Minibinder design against a class IV adenylate cyclase

The target was a class IV adenylate cyclase from Planctomycetia.

Target sequence: MKFEVEIKFPVDDLSDVESRIEEMGGIIEVPKRQADKYYSHPCRNFAETDEALRIRRVGDQNFITYKGPKVDDSTKTRREVEVPLVSGATGAANIVAMFESLGFTPVAEVIKDRRKSEFQFEGFEVLVAMDEVLELGKFVELEITAEESDVEAAKAALEKLAIQLGLSDSERRSYLELILGNA

Starting binder: NNEPEEELARKLIEWFRQFMRQLRQEYEENGDDMTEEQFEQLEEEMREGFEEFLRVMFGDEMVERVMREMEQQ

The two are predicted to dock like this:
Amino acid sequence: MKFEVEIKFPVDDLSDVESRIEEMGGIIEVPKRQADKYYSHPCRNFAETDEALRIRRVGDQNFITYKGPKVDDSTKTRREVEVPLVSGATGAANIVAMFESLGFTPVAEVIKDRRKSEFQFEGFEVLVAMDEVLELGKFVELEITAEESDVEAAKAALEKLAIQLGLSDSERRSYLELILGNA
Amino acid sequence: NNEPEEELARKLIEWFRQFMRQLRQEYEENGDDMTEEQFEQLEEEMREGFEEFLRVMFGDEMVERVMREMEQQ
């Protein structure tokens, strides 16, 4: 069973974090636009159950992502399942049509430009995401995908990494929650 | 009574099975850029991911029950 262990930080500027990553030897990828369409469930209320379902587009790549409820009070740790789909705009449209035909309804769209850096830290493969999110501003996310037995160690590793990157005052709300709060 | 949620799970499984058949047919007819082995690996990954998706959405017991019922029909 796989969990996404994540901590999110709002920032005024990404440049300090980018510099610190480069000092650690990390390589920062070019920006890629991610367009996430979030859907409700026809038979249960995701806002009440703290679940999320989305179709993500990154260039030609398409994914369905399910995220389960947060499992603790301090991080955005959730069970996550991500399924790659047929690439291209036609593949994305087919899945959207299926969801809507079955009664899933669009809730919001989160669009961001993301630069990623992936590296080994404290025995984990860590993803650092430097995001410019349309309508919300700039954020840094620190993420480890871990088996259930490693979740606590992964949390500790991300807390150490946050200190090294000069990050404090985390945001527990997802981008989806923030977008819906602005509406 | 989870009948509406069971019906949704059944429809999703039916859709996925039809989608995978169409994907296989398209591969066989069009000679994709993938080898047969690569395509089979993609099929396995998609099937495993979709089943996990179903189980986290609906719970293991419901998914197993629905799949068993669909096999008996």

All structures and effects on binding described here were computed, so they are presumably sensible estimates but not measurements.

1. The first design carried Gln22Asp, in the binder's first helix, where the glutamine had no steady contact with the target. Computed binding stayed about the same. The aspartate found no partner either, which probably explains why the added charge mattered so little. The starting binder remained the incumbent.

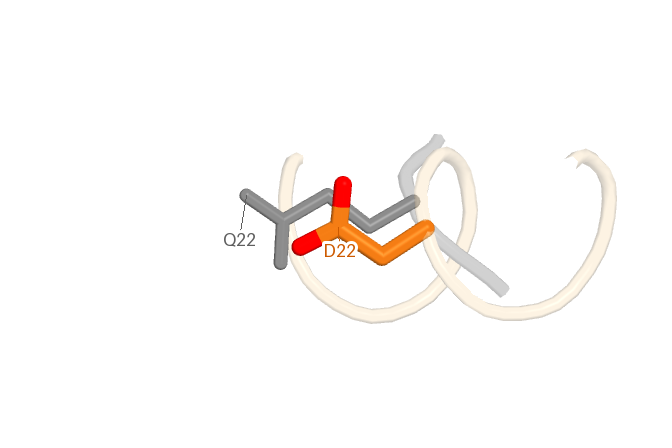
Gln22Asp, with the old side chain in gray and the new one in orange; target residues, blue in the close-ups, are too distant to appear here. Throughout, dashed lines are the polar contacts of just the one model drawn; the description keeps to bonds found in a majority of the models.

2. Trp15Ile replaced a first-helix tryptophan that lay against the target's Ile95 and Met98. This design was predicted to bind more weakly and was dropped. It could not be placed reliably on the target, so its contacts offered no explanation. One possibility is that isoleucine, which branches close to the backbone, fitted this helical site poorly.

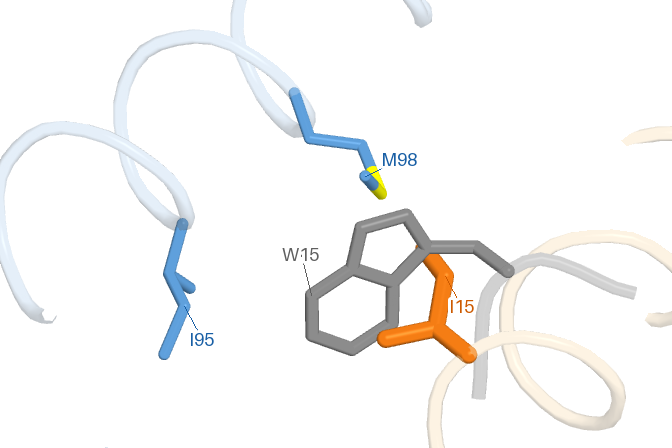
Trp15Ile beside the target's Ile95 and Met98.

3. The binder's Leu8, also in the first helix, sat against the target's His41, Pro42 and Phe104. With Leu8Met, computed binding went down, and the leucine stayed. The modelled complex was too uncertain to show what methionine touched. Both residues are hydrophobic, so the site may have preferred leucine's compact shape to a longer, more flexible chain.

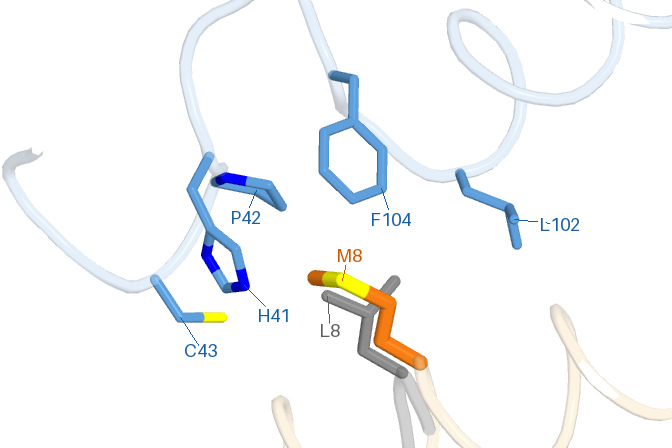
Leu8Met among the target's His41, Pro42, Cys43, Leu102 and Phe104.

4. Glu5Asp shortened a first-helix side chain that touched Cys43 and formed a salt bridge with Arg44, both in a target loop. Weaker binding was predicted, and the swap was discarded. No dependable pose emerged. Aspartate keeps the negative charge but is one methylene shorter, so it may have struggled to reach the arginine.

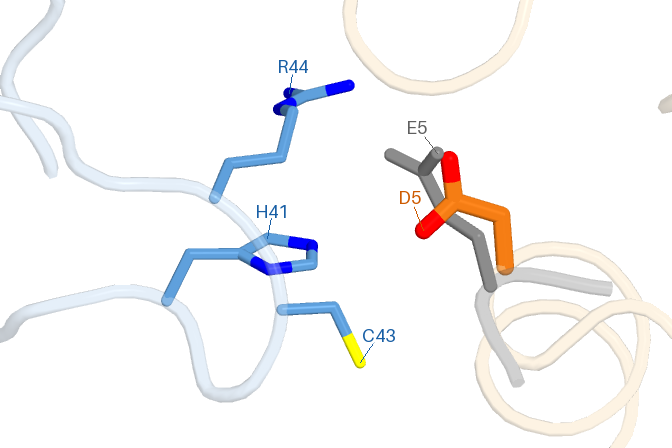
Glu5Asp near the target's His41, Cys43 and Arg44.

5. In the binder's second helix, Val56Ala trimmed a residue that contacted the target's Tyr66, Arg79 and Val81. Computed binding rose sharply, and this design became the incumbent. Alanine still touched Tyr66 and Arg79 but no longer Val81, and the binder's Glu52 lost its salt bridge to Arg79. These losses do not account for the gain. Alanine favors a helix more than valine does, and its smaller size may have let the helix settle better against the target's strands.

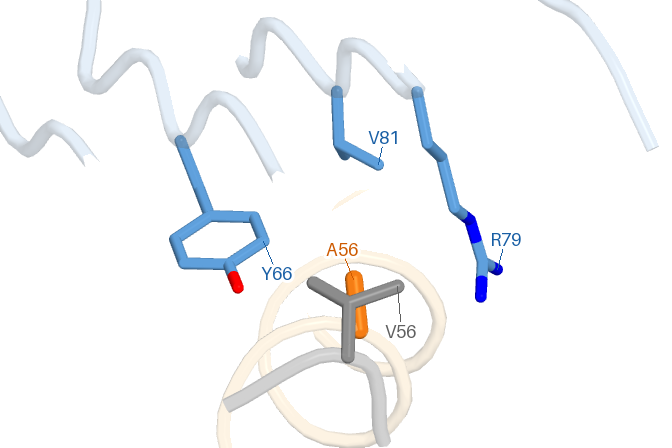
Val56Ala with the target's Tyr66, Arg79 and Val81.

6. Trp15Ala was made on the new incumbent, in which the tryptophan rested on the target's Met98. The design was predicted to bind far more tightly and took over as the incumbent, carrying both alanines forward. Ala15 kept the Met98 contact while its neighbors rearranged. The binder's Glu5, Leu8 and Leu12 gained packing against the target's Arg44, Cys43 and Phe99, respectively, while its Leu8, Leu12 and Phe19 lost contact with the target's Leu102, Met98 and Val86, respectively. A small, helix-favoring residue may have allowed the first helix to reseat in a way that branched isoleucine could not. Isoleucine was tried with Val56 still present, however, so the comparison is imperfect.

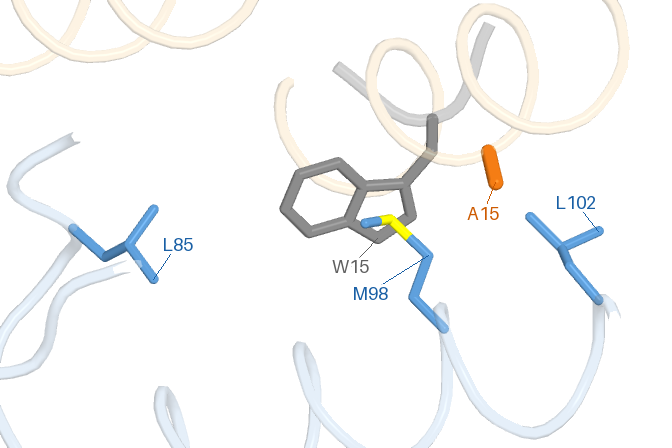
Trp15Ala with the target's Leu85, Met98 and Leu102.

7. Asn1Ser changed the binder's N-terminal loop residue, which made no lasting contact with the target. Predicted binding hardly moved, and the incumbent was retained. Serine was likewise unengaged, which likely explains the indifference. A contact appeared elsewhere, between the binder's Met46 and the target's Val86, without evident benefit.

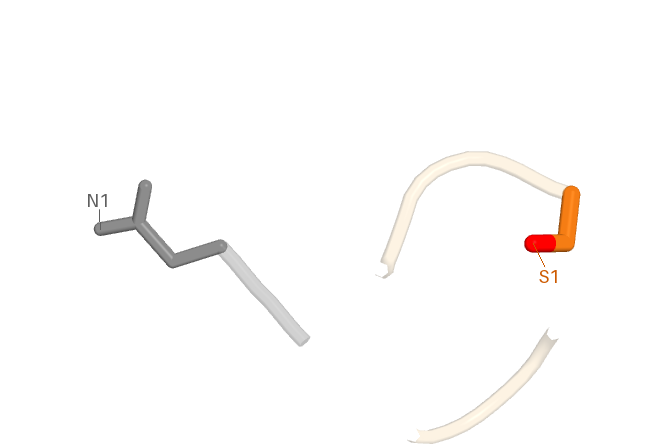
Asn1Ser, with the old binder superimposed on the new pose and no target residue near enough to draw.

8. The binder's Leu23, in the first helix, touched Val86 in a target loop. Leu23Tyr lowered computed binding and was not kept. Tyrosine still met Val86, and the binder's Phe19 and Met46 now reached it too, so the contacts did not explain the decline. A bulky ring with a polar hydroxyl may have suited this small aliphatic partner less well than leucine did.

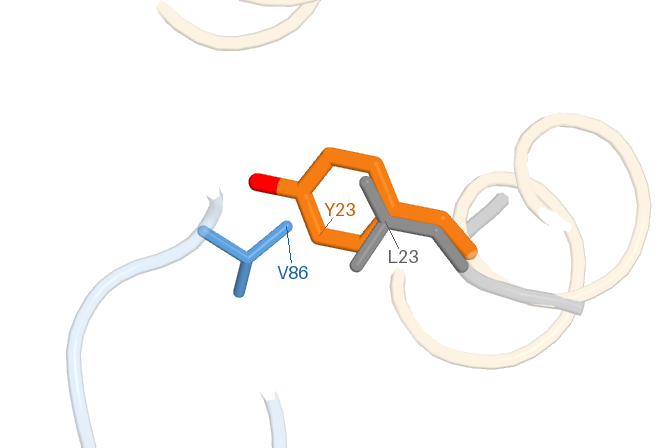
Leu23Tyr next to the target's Val86.

9. Phe19Thr removed a first-helix aromatic ring that lay on Asn94 and Ile95 of a target helix. This design was predicted to bind more weakly than the incumbent and was set aside. Threonine only grazed the target's Ile95 and Met98, and the binder's Phe50 lost its contacts with the target's Ile64 and Met98. The ring probably both filled space at the interface and supported the packing of the second helix.

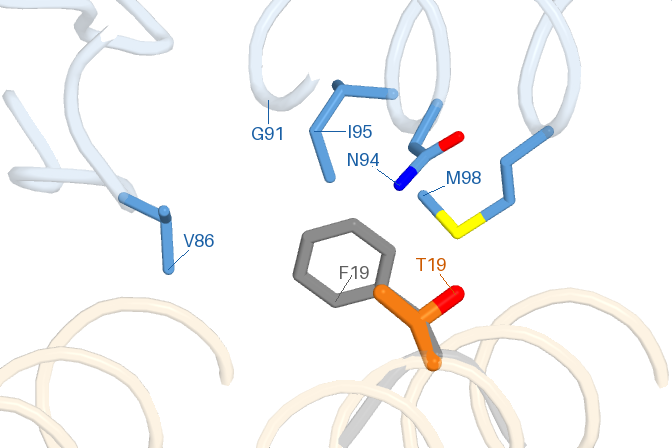
Phe19Thr facing the target's Val86, Gly91, Asn94, Ile95 and Met98.

10. Phe19Asp put a short, acidic side chain in place of the same ring over the target's Asn94 and Ile95. Computed binding fell, so phenylalanine stayed. Aspartate made only glancing contact with the target's Asn94, Ile95 and Met98, and the binder's Phe50 again parted from the target's Ile64. Together, the two swaps suggested that small polar residues covered this largely hydrophobic patch poorly.

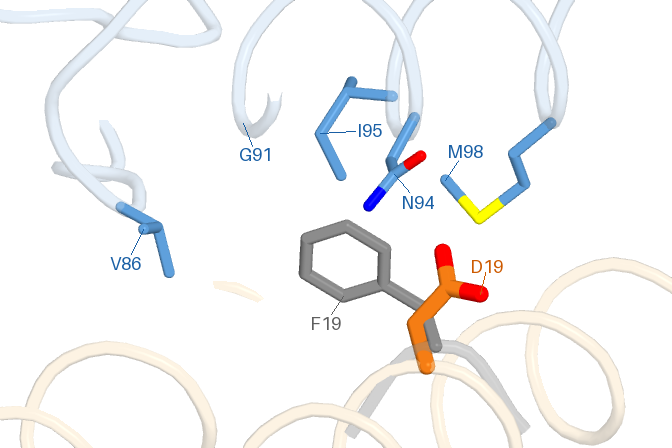
Phe19Asp facing the target's Val86, Gly91, Asn94, Ile95 and Met98.

11. Glu45Asp shortened a second-helix residue that just brushed the target's Pro84. Predicted binding was essentially unchanged, and the incumbent stood. Aspartate brushed Pro84 in the same way, and the binder's Met46 picked up a contact with the target's Val86. Side-chain length seemed to matter little at this edge of the interface.

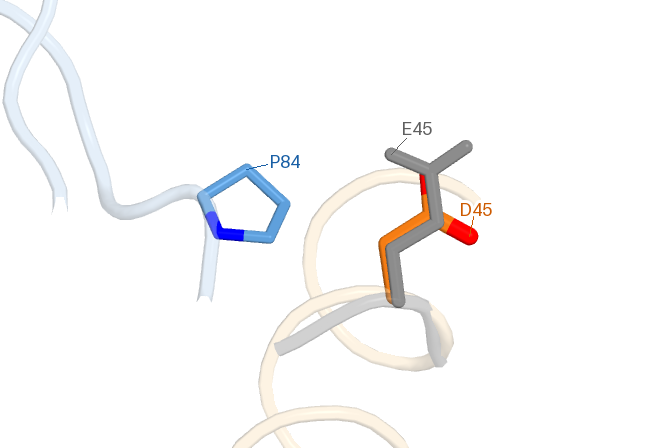
Glu45Asp beside the target's Pro84.

12. The binder's neighboring Met46 leaned on the target's Leu85. With Met46Tyr, computed binding dropped steeply, and the swap was rejected. Tyrosine touched the target's Pro84 as well as Leu85. The binder's Phe50 shifted from the target's Ile64 to Val83 and Leu85, its Phe19 traded the target's Asn94 for Val86, and its Leu23 lost Val86. The rigid ring may have pushed the surrounding side chains out of a better arrangement, at a cost that the new contacts did not repay.

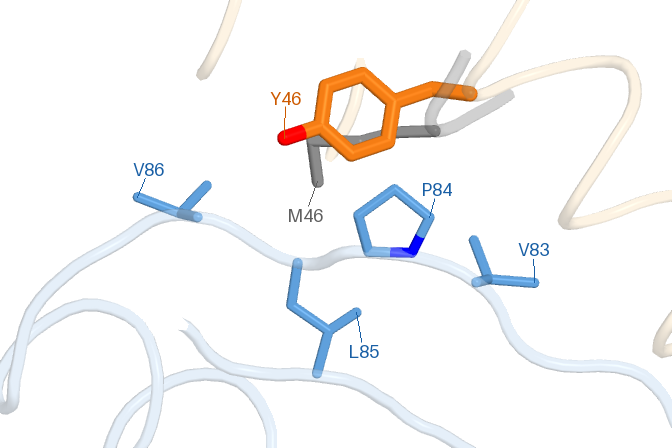
Met46Tyr along the target's Val83, Pro84, Leu85 and Val86.

13. Glu5Val replaced the glutamate that, in the incumbent, lay against the target's Cys43 and Arg44 and formed a salt bridge with the latter. Far weaker binding was predicted, and glutamate was retained. The binder's placement was too uncertain to assign new contacts. Valine cannot form the salt bridge and is less favorable in a helix. Taken with the aspartate design, this suggested that the position needed both negative charge and reach.

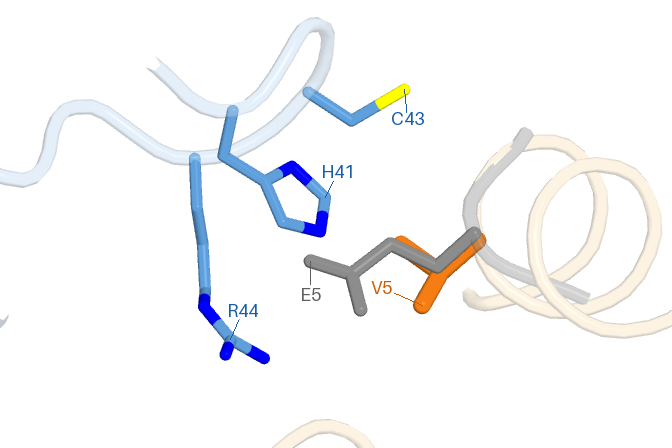
Glu5Val near the target's His41, Cys43 and Arg44.

14. Lys11Arg exchanged one positive residue for another at a first-helix position touching the target's Leu102. Computed binding held about level, leaving the incumbent in place. Arginine kept the Leu102 contact, presumably through an aliphatic stem much like that of lysine.

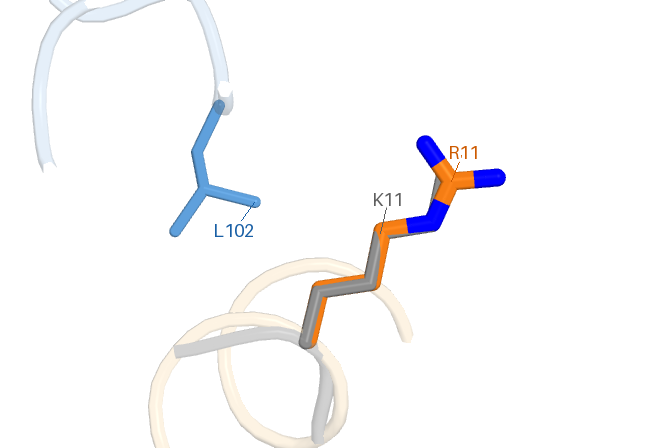
Lys11Arg against the target's Leu102.

15. Lys11Glu reversed the charge of the same lysine beside the target's Leu102. The design was predicted to bind about as tightly as the incumbent and did not replace it. Glutamate also rested on Leu102. Since all three residues behaved alike, the contact probably depended on the hydrocarbon part of the side chain and little on its charged tip.

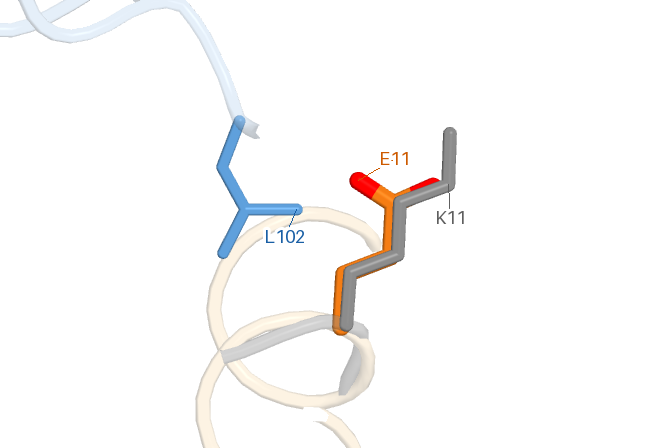
Lys11Glu against the target's Leu102.

The best design overall was design 6, which combined Val56Ala with Trp15Ala. It was predicted to bind far more tightly than the starting binder, and its interface was modelled with confidence.

Final binder: NNEPEEELARKLIEAFRQFMRQLRQEYEENGDDMTEEQFEQLEEEMREGFEEFLRAMFGDEMVERVMREMEQQ

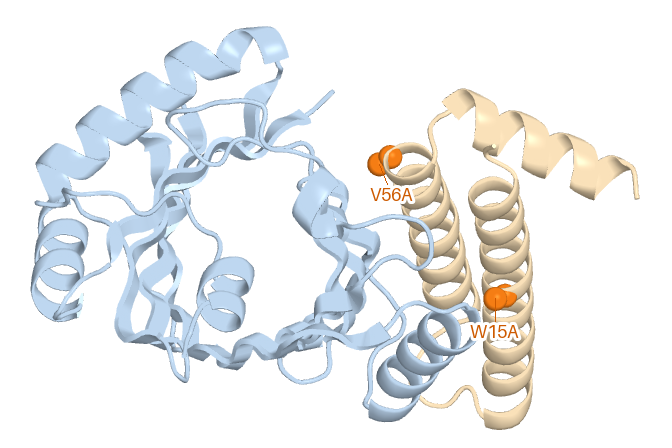
The whole final complex, with the target in pale blue, the binder in pale orange and the side chains changed by Trp15Ala and Val56Ala as orange spheres.

For this target, the predictions favored a mostly hydrophobic face spread over two helices, with a salt bridge at one end. On the binder's first helix, they favored glutamate at position 5 to reach the target's Arg44, leucine at 8 against its Pro42, Cys43 and Phe104, phenylalanine at 19 over its Asn94 and Ile95, and leucine at 23 on its Val86. On the second helix, they favored flexible methionine at 46 against the target's Leu85. The binder's Leu12, Phe50, Phe53 and Met57 completed the modelled hydrophobic face, covering target residues that included Ile64, Tyr66 and Phe99, but were never varied.

Both large predicted gains came from placing alanine at binder positions 15 and 56, while positions 1, 11, 22 and 45 tolerated the swaps tried. The predictions argued against aspartate or valine at 5, methionine at 8, bulky or branched residues at 15 and 56, small polar residues at 19, and tyrosine at 23 or 46, even where it added contacts.